The target is a deazaflavin-dependent oxidoreductase of the nitroreductase family, from Actinomycetota. The site spans its N-terminal helix, a glycine-rich loop, nearby strands and a helix rich in charged residues.

The target sequence: MSDWNEKIIEEFRANGGRVGGMFEGAPMILIHHVGAKSGVERVTPLVHFPEDDDHTVIVASAGGAPNHPAWYHNLKANPKIDVEVGTEQYTVVAEELPRAERDEIWKRVVAEKPGFADYERKTDRLIPLLRLTRVS

The starting design, an 88-residue minibinder: SLLRQVFAKLLKFIKEKKRRGEPVTPEALQKFFKENISEEQIEAVASVTEARLRQEIKDYAERQGAPELEAAMRDSIFFIMGLLFQPL

Every structure and outcome here is a computed prediction, with nothing measured in an assay. Each mutant is built from the best design so far and compared with it. Replaced residues belong to the binder, and their partners to the target.

The first mutant combines E43->K and F85->H. E43 rests against target W4, while F85, in the binder's tail, nestles among target W4, I8, M22 and F23. The predicted effect is negative. K43 still reaches W4, but H85 loses F23. Histidine may be too polar for this greasy patch.

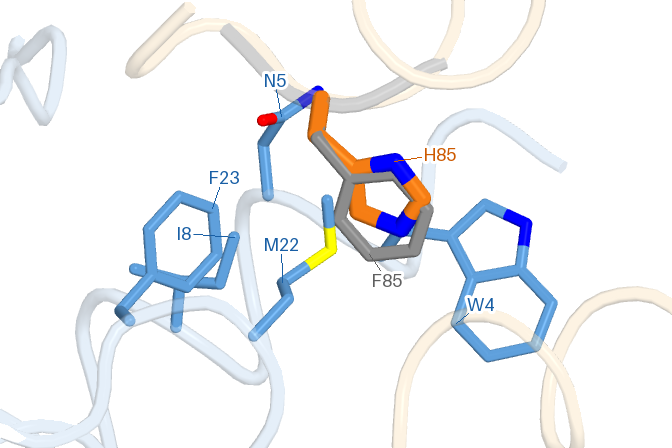
F85->H among target W4, I8, M22 and F23, with the old side chain gray, the new one orange and target residues blue. The close-ups each come from a single predicted structure, whose polar contacts are dashed; some don't hold up in repeat predictions, and the text doesn't count them.

Next, E39->A and F85->K replace a glutamate touching target S2 and W4 and that same phenylalanine. The predicted effect is strongly negative. No reliable binding arrangement emerges, plausibly because lysine brings a charge into nonpolar surroundings.

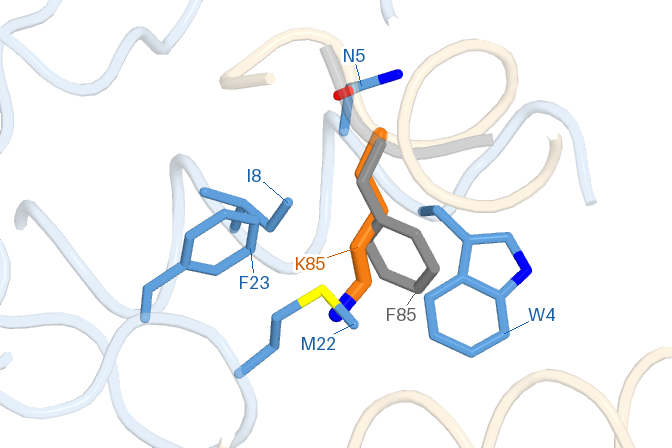
F85->K beside target W4, I8, M22 and F23.

I42->V and E43->I change two helix 3 neighbors of target W4, while E50->S replaces a hydrogen-bond partner of the target's G115 backbone. The prediction comes out negative. Both W4 contacts survive, but S50 only grazes target M22. Serine is probably too short to reach G115.

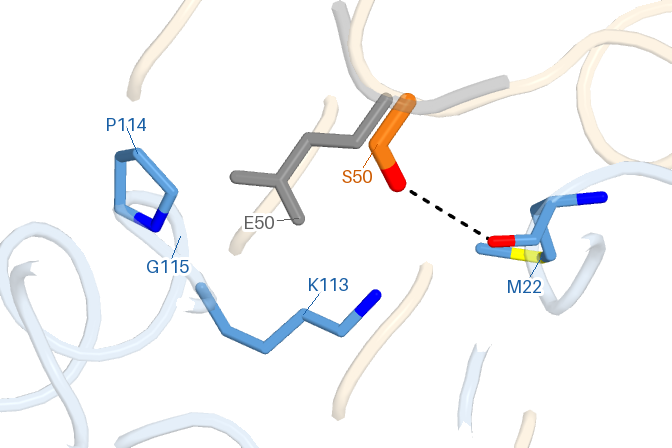
E50->S near target M22, K113, P114 and G115.

A46->R comes with F78->Y. A46 makes a backbone hydrogen bond with target M22, and F78 brushes target D118 and Y119. The predicted effect is positive, and both replacements carry forward. R46 keeps that bond, adding a salt bridge to target E11 and a hydrogen bond to the G20 backbone. Y78 settles against target G115, D118 and Y119, its backbone bonding to Y119, and binder T49 gains contact with target E24. Either longer side chain may help by reaching more of the site.

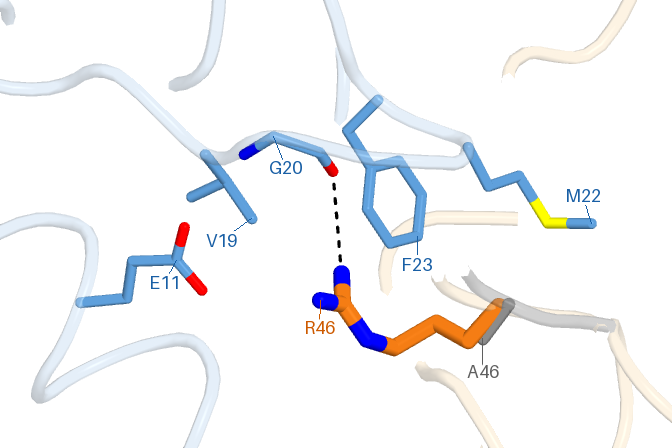
A46->R near target E11, G20 and M22.

E39->D, Q86->N and L88->M follow. E39 touches target M1 and W4; Q86 meets N5, T44 and P45; L88 lies against F23 and Y119. Together they have a positive predicted effect, and all three join the best design so far. D39 retains W4, N86 adds a side-chain hydrogen bond to N5, and M88 also reaches M22. The shorter amide and flexible methionine may fit the tail more snugly.

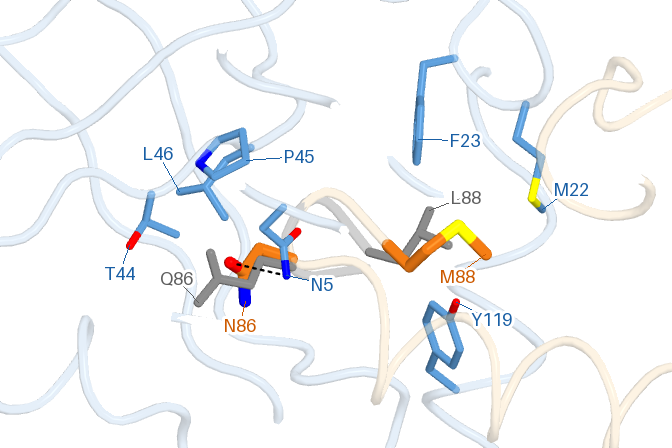
L88->M and Q86->N with target N5, M22, F23, P45 and Y119.

R54->H, L84->I and P87->M alter, respectively, a salt bridge to target D118, a contact with W4, and contacts with F23, M28, P45 and L46. Here the predicted effect is negative. M87 adds target I8, but H54 has no stable partner, I84 loses backbone bonds to target S2 and N5, and binder E50 and R74 lose their bonds to G115 and D118. The polar losses seem to outweigh the extra packing.

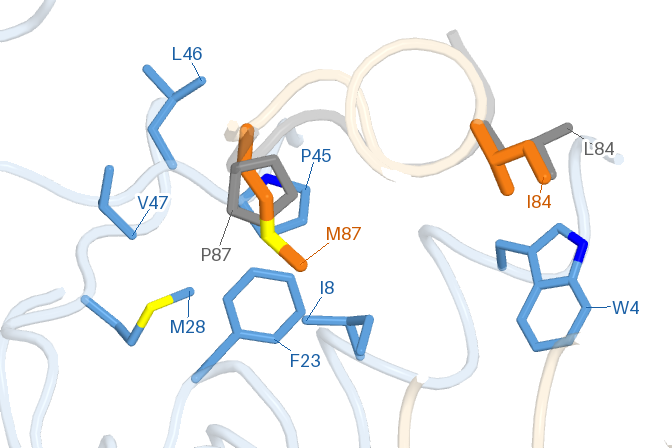
P87->M and L84->I with target W4, I8, F23 and P45.

Another mutant carries R46->H, Y78->F and L83->S. R46 engages target I8, G20 and M22, Y78 meets G115 and Y119, and L83 skims A62 and A65. The predicted effect is large and negative. H46 keeps the M22 backbone bond and touches F23 but loses I8 and G20. F78 shifts to M22, and S83 has no lasting contact. Loosening two anchors at once could explain the drop.

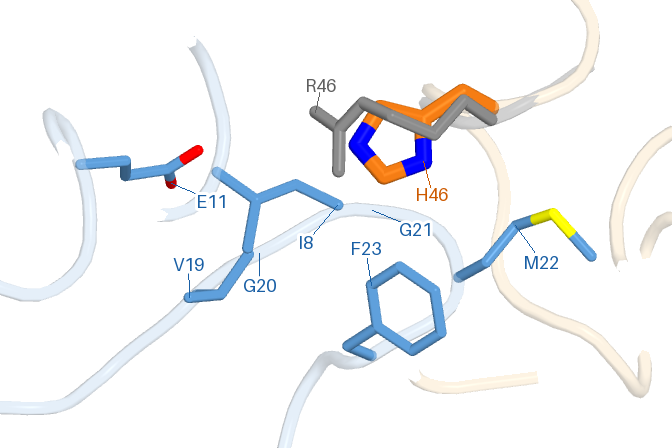
R46->H near target I8, E11, G20 and M22.

V45->D, D75->T and F85->Y replace a valine grazing target M22, an aspartate paired with R121, and the ring against W4 and I8. The prediction is strongly negative. With no dependable pose, contacts cannot explain it, though new polar groups beside the hydrophobic patch are suspects.

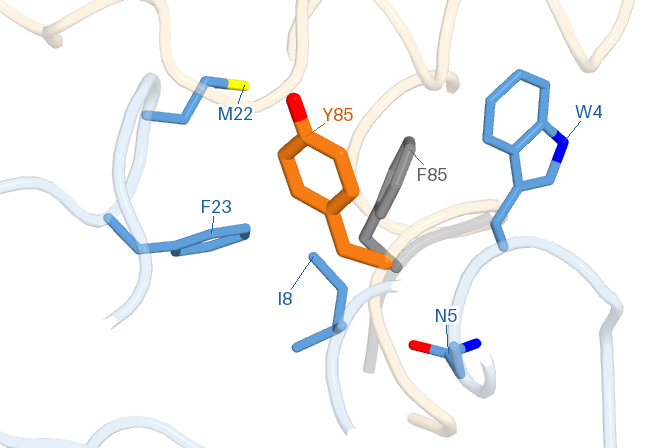
F85->Y laid onto the earlier design's pose, near target W4, I8 and F23.

I42->V and T49->V put valine at positions touching target W4 and E24. Their predicted effect is sharply negative. The binder cannot be placed with confidence, so why such modest changes cost so much is unclear.

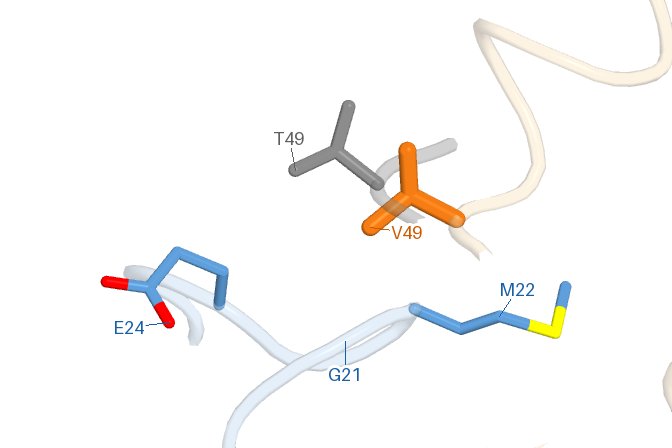
T49->V laid onto the earlier design's pose, near target G21, M22 and E24.

R46->A, Y78->F and M88->L restore starting residues where arginine reaches target I8 and G20, tyrosine meets G115 and Y119, and methionine touches M22, F23 and Y119. The predicted effect is negative. L88 keeps the same partners, whereas A46 and F78 retain only backbone bonds, suggesting the loss lies with those two side chains.

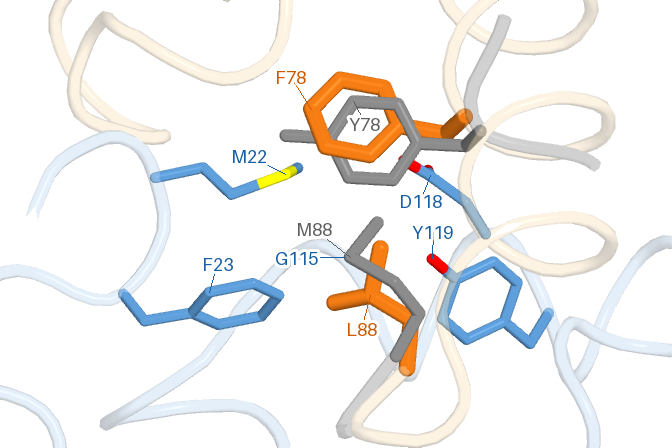
M88->L and Y78->F with target M22, F23, G115 and Y119.

E43->I, E50->K and L84->A change two neighbors of target W4 and the glutamate that bonds to target K113 and G115. A strongly negative prediction follows. There is no trustworthy pose to inspect, but lysine would be expected to repel K113, and alanine offers W4 less surface.

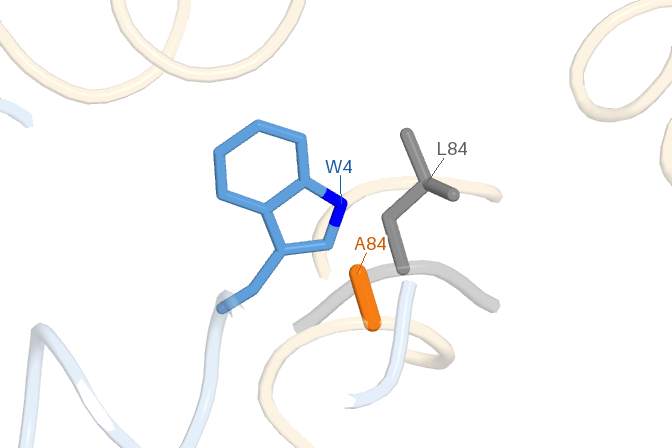
L84->A beside target W4.

In E43->V, V45->P and R54->E, the old residues touch target W4, brush M22 and pair with D118. The predicted effect is heavily negative. V43 and P45 keep similar contacts, but E54 finds no partner, and binder R46 and E50 lose bonds to target G20, K113 and G115. Glutamate probably repels D118, and proline may distort helix 3.

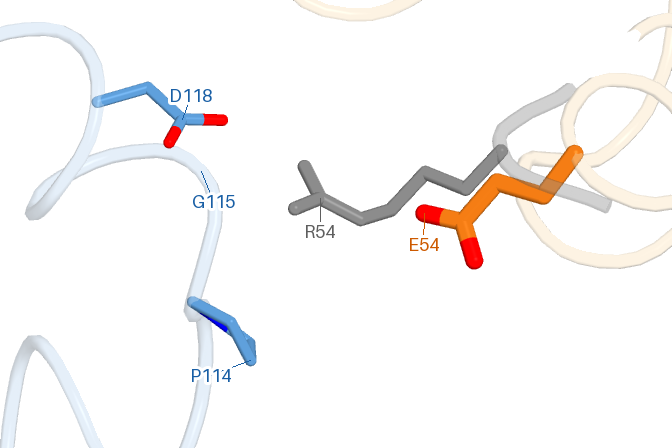
R54->E near target P114, G115 and D118.

R54->Y, R74->F and F85->L replace both arginines paired with target D118, plus the ring against W4 and I8. This gives a large negative predicted effect. L85 keeps its partners and adds F23, but neither new aromatic holds a contact, and binder D75 loses its bridge to target R121. This target helix appears to prefer complementary charges to rings at these positions.

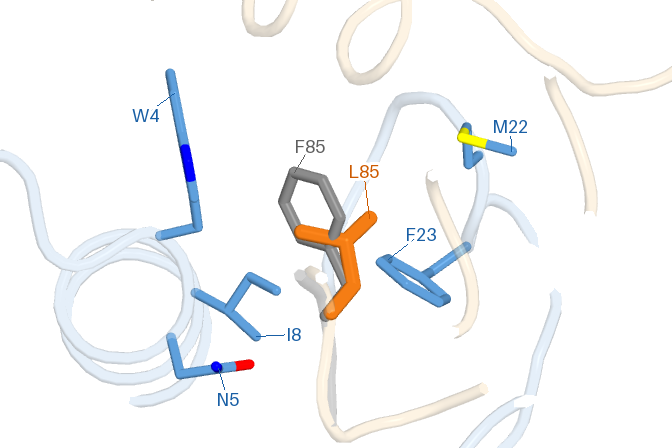
F85->L among target W4, I8 and F23.

I42->M, E50->D and N86->D alter contacts with target W4, with K113 and G115, and with N5, T44 and P45, respectively. The predicted effect is strongly negative. M42 stays on W4, but D50 loses both bonds, D86 relocates to target P69 and W71, and binder Y78 loses its packing. Aspartate may be too short at position 50, letting the binder shift.

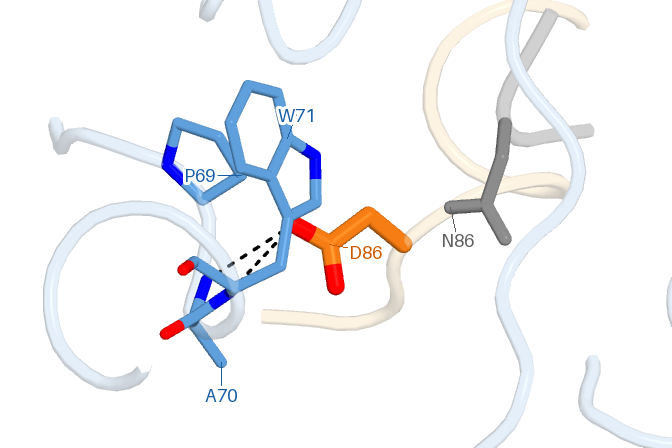
N86->D near target P69, A70 and W71, with the old binder laid onto the new pose.

R46->A, P87->A and M88->F change the arginine at target I8 and G20 and two tail residues around target F23. On balance the predicted effect is negative. A87 loses target M28 but gains backbone bonds to P45 and V47, F88 keeps methionine's partners, and A46 gives up I8 and G20. The missing arginine is a plausible cause.

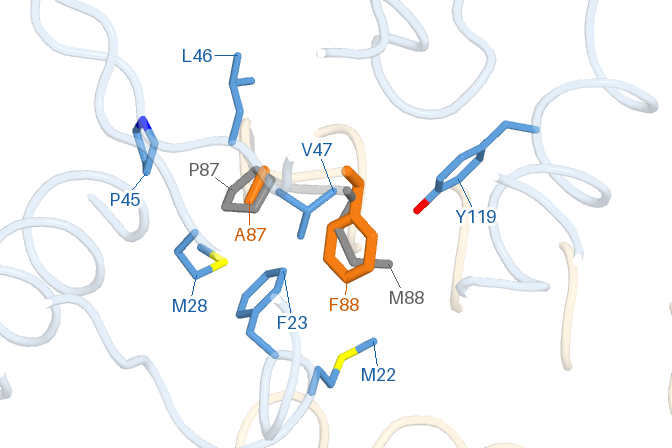
P87->A and M88->F with target F23, M28, P45, V47 and Y119.

L84->A and F85->R replace adjacent residues on target W4, with F85 also touching I8. The prediction is deeply negative. No convincing pose forms, perhaps because a small side chain and a charged one cover this patch poorly.

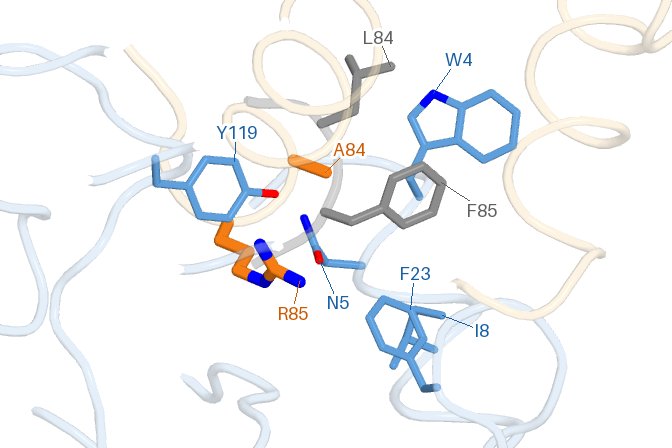
F85->R and L84->A laid onto the earlier design's pose, near target W4, I8 and F23.

A71->E, N86->D and P87->A come together. A71 has no steady partner, N86 bonds to target N5, and P87 touches F23, M28, P45 and L46. The predicted effect is positive, and all three are kept. E71 forms a salt bridge with target R121, D86 holds N5, and A87 makes a backbone bond with P45, although binder L84 and M88 lose backbone bonds to N5 and S61. Both tail replacements also appeared in poorer mutants, so the new bridge is a likely contributor, though it is never tested alone.

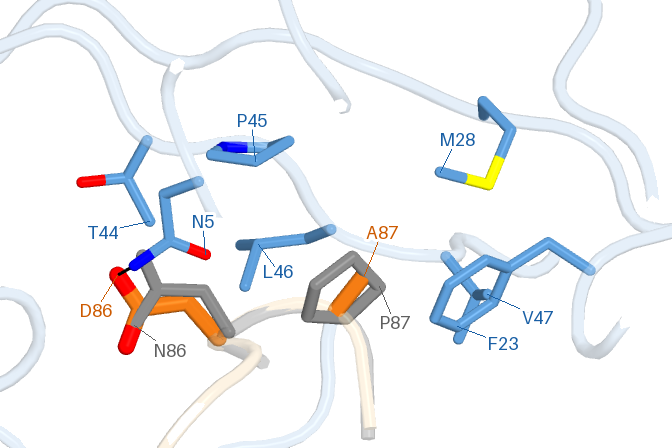
P87->A and N86->D with target N5, F23, T44, P45 and L46.

That mutant is the best overall, predicted to be far better than the start. It carries E39->D, A46->R, A71->E, F78->Y, Q86->D, P87->A and L88->M.

Its sequence: SLLRQVFAKLLKFIKEKKRRGEPVTPEALQKFFKENISDEQIEAVRSVTEARLRQEIKDYAERQGAPELEEAMRDSIYFIMGLLFDAM

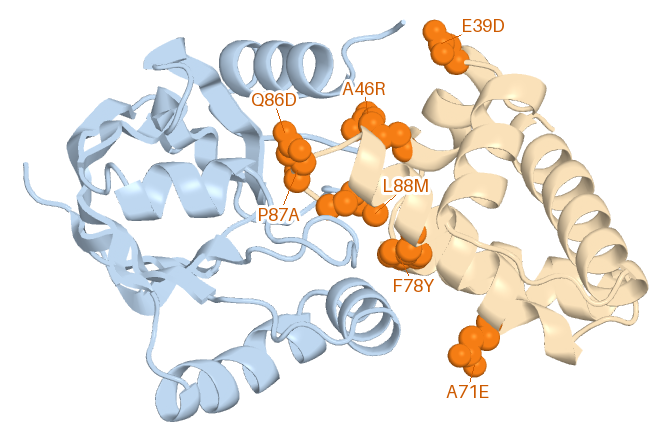
The final complex, with the target pale blue, the binder pale orange and side chains that differ from the start as orange spheres.

Because replacements always come in groups, preferences at single positions are inferences. The predictions favor hydrophobic cover for target W4 and I8, supplied by binder I42, L84 and F85, with M88 against target M22, F23 and Y119. Between them, position 86 suits a short hydrogen-bonding side chain facing target N5, and alanine suffices at 87. Along the glycine-rich loop, they favor arginine at 46 reaching target E11 and G20, with backbone bonds from binder 46 and 48 to target M22.

Against the charged helix, they favor matching charges with enough reach: binder E50 for target K113 and the G115 backbone, R54 and R74 for target D118, and E71 and D75 for target R121, alongside Y78 on target Y119. They disfavor shortening or reversing the charge of E50, giving up R46 or R54, and replacing F85: every mutant that changes this phenylalanine fares worse.